Edits to an antibody Fv directed at proteasome assembly chaperone 3

A histidine near the end of a C-terminal helix marked the site on the target, proteasome assembly chaperone 3 from Debaryomycetaceae. Beside that helix lay an N-terminal strand and its adjoining loop. All structures and binding outcomes described here were computed, and none was measured.

Target sequence: MTHLIEEININGIDYTIVITFNSKAHSKAPMSIYINQQGNQEMGDYIYTISSYSTYLNNSTNNDQIKSLNQLLVKKFNVPIFLNISGDIGTTSNVELFRSIVDLVEHSKSN

Starting Fv: VH: QVQLQESGPGLVEPSGTLSLTCAVSGGSKEYFRGWTWVRQTPGTGLEWIGEISYSGFTYYNPSLKSRVTISVDKSKNQFSLKLSSVIAADTAAYYCARSKSLSSSLAYWGQGTLVTVSS VL: DIQMTQSPSSLSASVGDRVSITCRASQNIYRNLNWYQQKPGKAPKLLINAASKLQSGVPSRVSGSGSGTDFTLTISSLQSEDFATYYCQQGFSYTWTFGQGTKVEIK

Co-folded model of the target and the binder:
């Protein structure tokens, strides 16, 4: 299992991103992604997605941004994904978050 | 420290292809957003040309998109710009640049290279 | 496409003066605003990212403020080495844009 812990800046706000995944080729093990605004102690939104089906483990923002993002991520990585976002990401687009996550995973495989 | 250096022909004929390479040295394992080209003229100031991300996502200035290709060779730590069908208005100083984080700010810049479009 | 408009286009000031340069975005860019300094014959230098986050090695007399559409770069006590052109740049969209620049001339 590979564990990434990185700091990212989104819209001038610092977050910690933790990504756990199996880098073995053809692995179907679930991926876990945690994005936390530094200093935030709330659970935030937490979702599990497999194929096209999603189940909220917590939904504190009462909107579907995290569901849409996790559907893109599952399509990209082709494994079930736990996604947790804790903090105010404002109107940061799902495309920006998607690109950042994909780039981090790809960057880690090149190291 | 990360250092960038542009290279390529300083003179290009009209309707030809402008081709530049940026060599990146000072090797770092830091994560960053991507590799960027910017150009500058006294009349237009700084103009963003485009970016290629680490995973290969490309983003181009809409006014140049039909003529621009940015690519990266990670094994050589080099990235490139091609601008086809050049005209006199493409005469500019060309800079390569890079972020030092996943932000959209450009922390590292090359010294710039002047490319003149003239016969 | 997000337009960035700087004001003024140029200014002249004396050493010790407080100067301010404004940058206005055509739409809400939150805090995704960067400031660069460029001296003649040199590449731009990043001063501030995320509207107000000062880069390492930049003197504390330089500061940035604002969010949304209106942003300000302030030099609290102008020094001779601050003679340069200053650019703002939005990094909110996938098609970045720069302001047209503000030339600061020291009398």
């Amino acid at each position: 299992m590979t564990h990434l812990i990185e700091e990212i800046n989104i819209n001038g706000i610092d977050y910690t991103i933790v990504i756990t995944f199996n880098s073995k080729a053809h692995s179907k093990a679930p991926m876990s992604i945690y994005i936390n605004q530094q200093g935030n102690q709330e659970m935030g939104d937490y979702i599990y997605t497999i194929s096209s089906y999603s189940t909220y483990l917590n939904n504190s923002t009462n909107n579907d941004q995290i569901k849409s993002l996790n559907q893109l991520l599952v399509k990209k990585f082709n494994v079930p994904i736990f996604l947790n976002i804790s903090g105010d990401i404002g109107t940061t687009s799902n495309v920006e978050l998607f690109r950042s996550i994909v780039d981090l995973v790809e960057h880690s495989k090149s190291n | 420290q990360v250092q960038l250096q542009e290279s390529g022909p300083g003179l290009v004929e009209p309707s030809g292809t402008l081709s530049l390479t940026c060599a990146v040295s000072g090797g770092s394992k830091e994560y960053f957003r991507g590799w960027t080209w910017v150009r500058q003229t006294p009349g237009t100031g700084l103009e963003w040309i485009g970016e290629i991300s680490y995973s290969g996502f490309t983003y181009y200035n809409p006014s140049l998109k039909s003529r621009v290709t940015i690519s990266v060779d990670k094994s050589k730590n080099q990235f490139s710009l091609k601008l086809s069908s050049v005209i006199a208005a493409d005469t500019a100083a060309y800079y390569c640049a890079r972020s030092k984080s996943l932000s959209s700010s450009l922390a590292y810049w090359g010294q710039g290279t002047l490319v003149t479009v003239s016969s | 496409d997000i337009q960035m408009t700087q004001s003024p286009s140029s200014l002249s000031a004396s050493v010790g003066d407080r100067v301010s340069i404004t940058c206005r975005a055509s739409q809400n860019i939150y805090r995704n605003l960067n400031w660069y300094q460029q001296k003649p014959g040199k590449a731009p230098k990043l001063l501030i990212n995320a509207a107000s986050k000062l880069q390492s090695g930049v003197p504390s007399r330089v500061s940035g403020s604002g969010s949304g559409t209106d942003f300000t770069l302030t030099i609290s006590s102008l020094q001779s080495e601050d003679f340069a052109t200053y650019y703002c740049q939005q990094g909110f969209s996938y098609t970045w844009t720069f302001g047209q620049g503000t030339k600061v001339e020291i009398k």

Binder residues are prefixed HC (heavy chain) or LC (light chain), and numbering is sequential along each chain, not by an antibody scheme. Initially, HC Y31, F32 and Y54 surrounded target H107, while HC S53 and S55 hydrogen-bonded to target D103. Each design was built on and compared with the best so far, the incumbent.

HC R33D, applied to the starting Fv, yielded a binder predicted to be looser. The CDR-H1 arginine had formed a salt bridge with target E96 while lying against the like-charged R99. The variant could not be placed reliably, but aspartate may have been too short for R99 and repelled by E96.

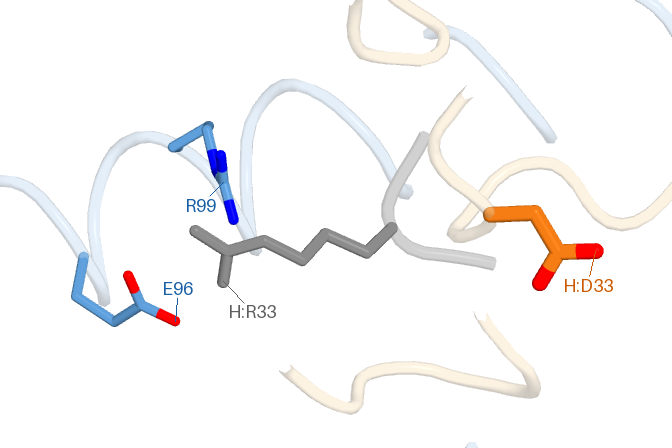
HC R33D laid onto the earlier pose near target E96 and R99, with the old side chain gray, the new one orange and target residues blue. These views use one predicted model apiece and draw its polar contacts as dashes; the text follows the consensus of the predictions, so the two can differ.

Our calculations indicated that HC E30S/LC F92L favored complex formation. HC position 30 only grazed target H107 before and after. In CDR-L3, leucine settled against target N11, which phenylalanine had scarcely reached, and HC F57 gained contact with target F98. The flexible leucine may have fitted the loop better, although neither edit was tested alone. Both were kept.

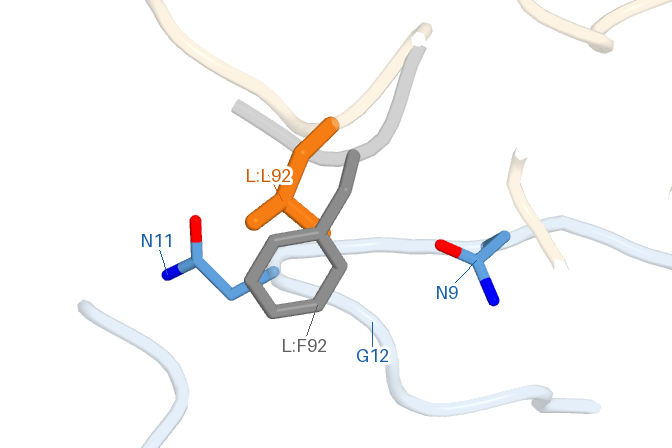
LC F92L near target N9, N11 and G12, with the old binder laid onto the new pose.

Given HC F57Y, the design was expected to fall short of the incumbent. This CDR-H2 phenylalanine had rested on target F98, R99 and V102, and the variant had no dependable binding geometry. An added hydroxyl plausibly fitted poorly against this largely nonpolar patch.

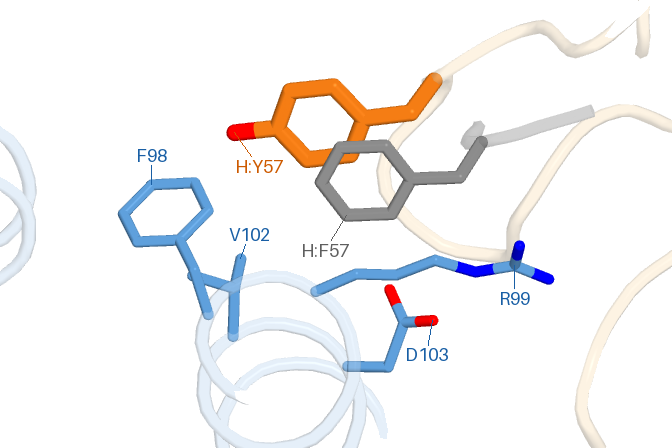
HC F57Y beside target F98, R99, V102 and D103.

For the design carrying HC S55R/LC S93T, predicted association was strongly disfavored. HC S55 had hydrogen-bonded to target D103 through both backbone and side chain, whereas LC S93 only brushed target N11 and E96. No clear complex emerged. Despite its complementary charge, arginine may have been too large so close to the helix, though the threonine could also have contributed.

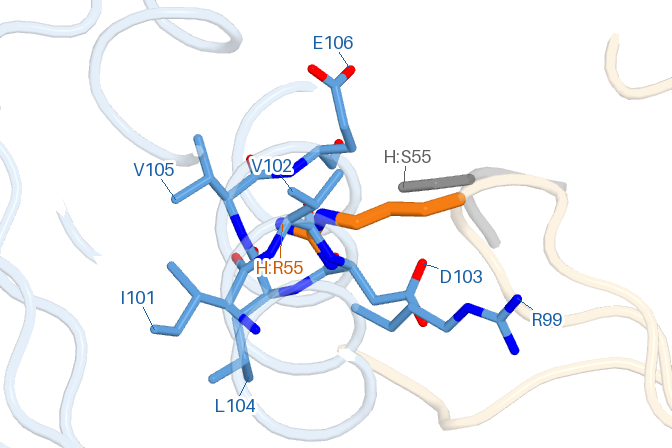
HC S55R laid onto the earlier pose near target R99, V102, D103 and E106.

HC Y54T/F57W yielded a much looser binder in the prediction. HC Y54 had lain across target E106 and H107 and hydrogen-bonded to S110, while HC F57 covered target F98, R99 and V102. The variant's placement was uncertain. Threonine probably lacked the reach of tyrosine, and tryptophan may have crowded the helix, but their effects were not separated.

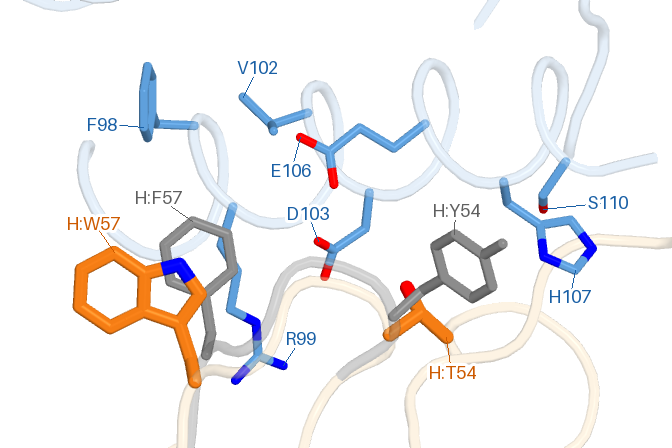
HC Y54T/F57W along the target helix from F98 to S110.

Calculations indicated that HC R33F/LC L92E strongly disfavored complex formation, and gave no trustworthy pose. In this incumbent, HC R33 merely grazed target D103, so loss of its original salt bridge could not explain the result. LC L92 had leaned on target N11, where a carboxylate might have been costly to bury. Either edit could have been responsible.

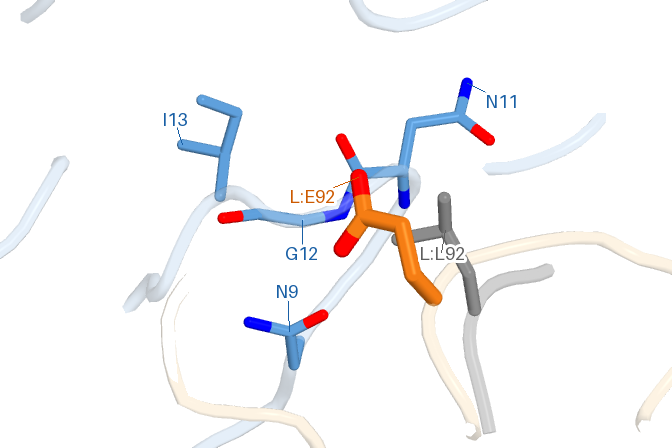
LC L92E laid onto the earlier pose near target N9, N11, G12 and I13.

Given HC S53E/LC S93N, binding was expected to fall far short of the incumbent's. HC S53 had hydrogen-bonded to target D103, and LC S93 was peripheral to target N11 and E96. The variant found no reliable orientation. Replacing a small hydrogen-bond donor with an acid next to D103 was the likelier cause, although it was not isolated.

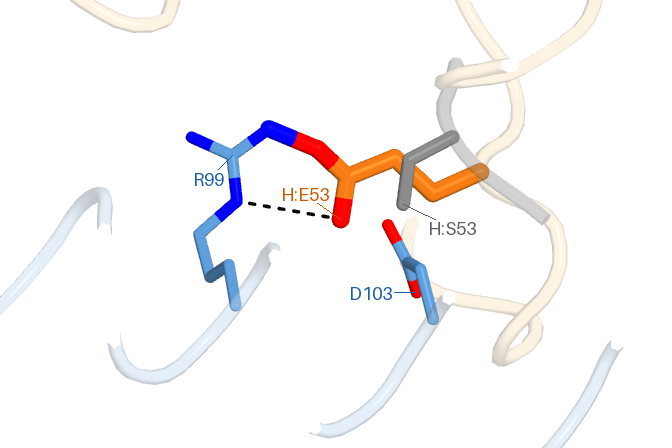
HC S53E near target R99 and D103.

With HC L106F/LC Y30R, predicted association was strongly favored over the incumbent. HC position 106, in CDR-H3, made no lasting target contact with either side chain. In CDR-L1, tyrosine had rested on target G12, whereas arginine only skimmed N11, G12 and I13.

Elsewhere, HC R33 gained a hydrogen bond to the target N9 backbone, and HC S55 and F57 closed against target D103. HC F57, Y59 and L102 lost their packing against target F98, R99 and L104, respectively. The benefit thus seemed indirect, perhaps a reseating of the loops, and could not be assigned to either edit. Both were carried forward.

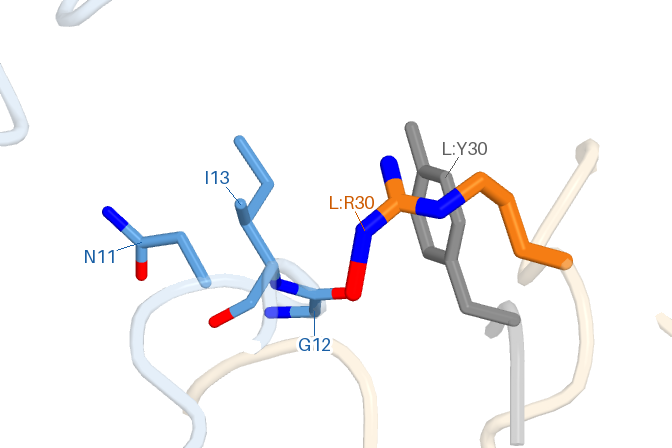
LC Y30R beside target N11, G12 and I13.

HC R33L yielded a binder predicted to be much looser. Leucine could not supply the arginine's hydrogen bond to the target N9 backbone, and no convincing complex formed. Together with the earlier replacements, this suggested a need for a long polar donor, even though its partner had varied.

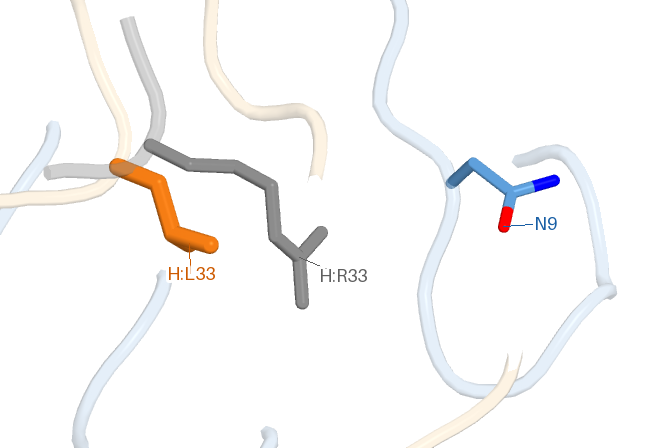
HC R33L near target N9.

Our calculations indicated that HC S104T favored complex formation. The CDR-H3 serine had made no persistent contact, whereas threonine sat against target N9, and nearby HC L102 gained contact with target E6. The extra methyl group probably filled space along the strand without sacrificing the hydroxyl. This design became the incumbent.

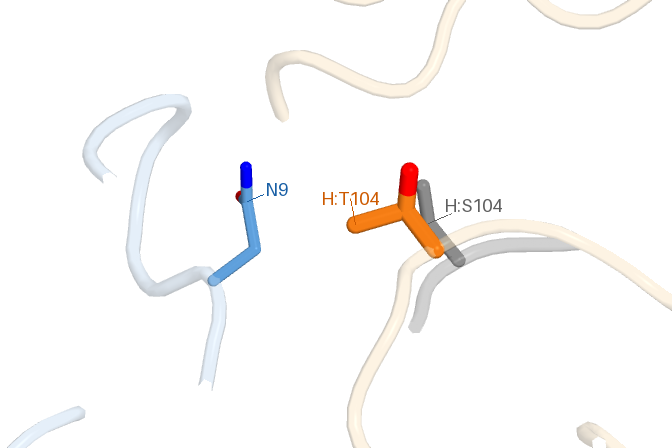
HC S104T beside target N9.

Given HC Y54K/Y59N, the design was expected to bind far less well than the incumbent. HC Y54 had engaged target E106, H107 and S110, while HC Y59 lay at the margin of target E96 and R99. The variant's pose was unresolved. Lysine, like threonine earlier, lacked a flat ring to lay on the helix, but neither replacement was tested alone.

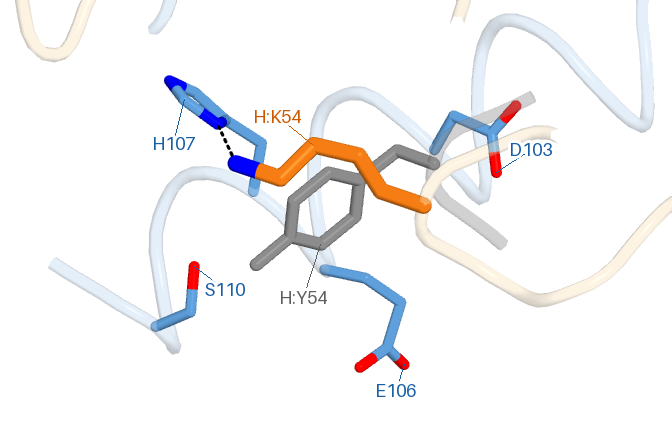
HC Y54K near target D103, E106, H107 and S110.

For the design carrying HC Y31W, computed association was strongly disfavored. The CDR-H1 tyrosine had bridged target E6 on the strand and L104, H107 and S108 on the helix. Tryptophan kept L104 and H107 but exchanged E6 and S108 for I8 and D103, and HC L102 also lost target E6. The larger ring apparently sat differently between strand and helix.

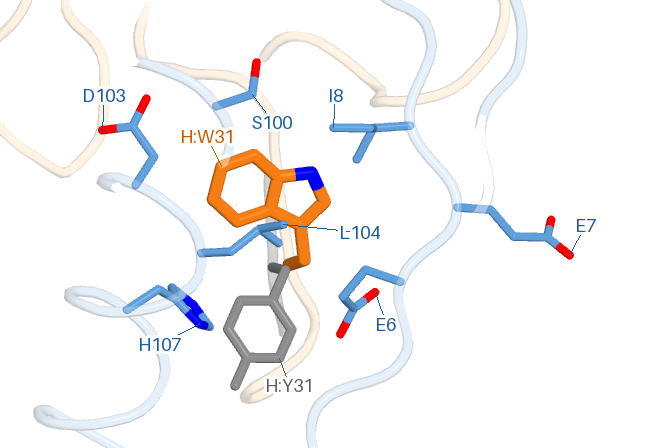
HC Y31W among target E6, I8, D103, L104 and H107.

HC Y59H yielded a much looser binder in the model. Where the CDR-H2 tyrosine had only grazed target E96 and R99, histidine hydrogen-bonded to E96, and LC R30 gained a bond to the target G12 backbone. However, HC T104 left target N9, and LC L92 lost a backbone hydrogen bond with target G12. The new bonds may have come at the cost of fit along the strand and loop.

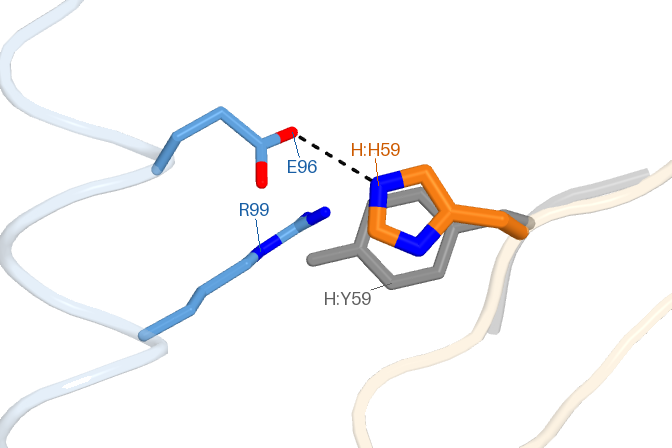
HC Y59H near target E96 and R99.

Calculations indicated that HC Y31G strongly disfavored complex formation. Glycine made a backbone hydrogen bond to target E6 but gave up the ring's packing against E6, L104, H107 and S108. That bond apparently could not compensate for the vacated space.

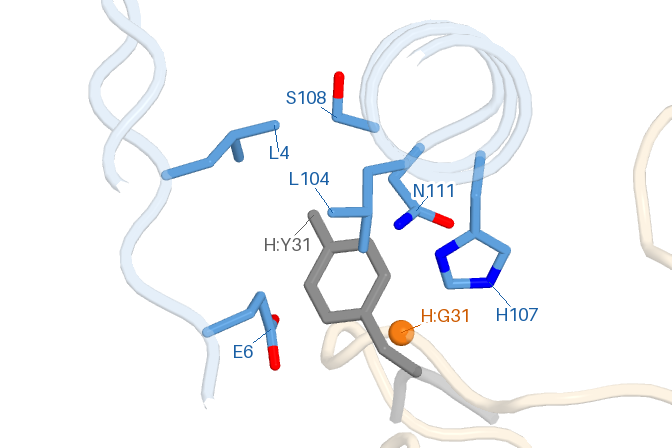
HC Y31G near target E6, L104, H107 and S108.

Given HC R33T/LC L92H, the design was expected to fall well short of the incumbent. Threonine lost the arginine's bond to the target N9 backbone and made no stable contact. Histidine retained the leucine's backbone bond with target G12 and also pressed against that glycine. HC Y31 shifted from target S108 toward D103, and HC Y54 gained packing against target S110. The earlier HC R33L result made loss of the arginine the more plausible cause.

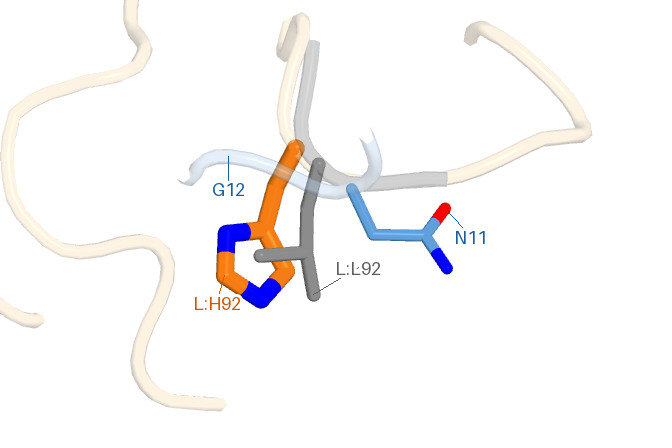
LC L92H beside target N11 and G12.

With HC Y31R, predicted association was strongly disfavored. Arginine formed a salt bridge with target E6 and still contacted H107, but lost the tyrosine's contacts with L104 and S108. HC K29 also lost its backbone bond to target N111, and HC L102 left target E6. As with tryptophan and glycine, the result suggested that the shape of tyrosine mattered here, and charge pairing did not replace it.

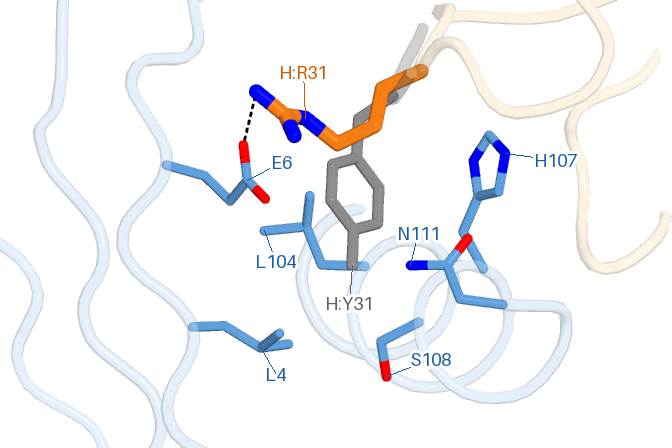
HC Y31R near target E6, L104, H107, S108 and N111.

The best design overall combined HC E30S/S104T/L106F with LC Y30R/F92L. It was predicted to bind far better than the starting Fv, and its interface was modelled with confidence.

Final Fv: VH: QVQLQESGPGLVEPSGTLSLTCAVSGGSKSYFRGWTWVRQTPGTGLEWIGEISYSGFTYYNPSLKSRVTISVDKSKNQFSLKLSSVIAADTAAYYCARSKSLSTSFAYWGQGTLVTVSS VL: DIQMTQSPSSLSASVGDRVSITCRASQNIRRNLNWYQQKPGKAPKLLINAASKLQSGVPSRVSGSGSGTDFTLTISSLQSEDFATYYCQQGLSYTWTFGQGTKVEIK

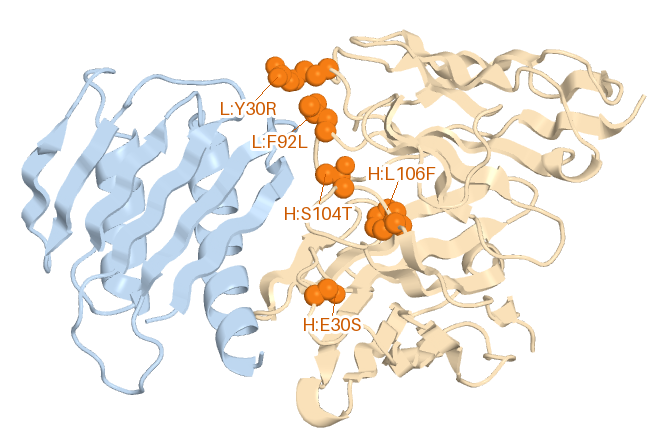
The final complex, with the target pale blue, the binder pale orange and side chains that differ from the start shown as orange spheres.

Overall, the predictions favored aromatic coverage of the target helix: tyrosine at HC 31 between target E6, L104, H107 and S108, tyrosine at HC 54 over target E106, H107 and S110, and phenylalanine at HC 57 against target R99, V102 and D103. Small hydroxyl side chains at HC 53 and 55 suited target D103, although the evidence at HC 53, 54 and 55 came from paired edits. Along the strand and loop, the predictions favored arginine at HC 33 and threonine at HC 104 for target N9, with backbone hydrogen bonds from HC L102 to target N9 and LC L92 to target G12. HC F106 and LC R30 were favored as a pair despite little direct contact.

The predictions argued against replacing HC R33, resizing the rings at HC 31 or 57, putting long charged residues beside target D103, or altering even the peripheral HC Y59. A new hydrogen bond or salt bridge did not improve modelled binding when it came with a loss of existing packing.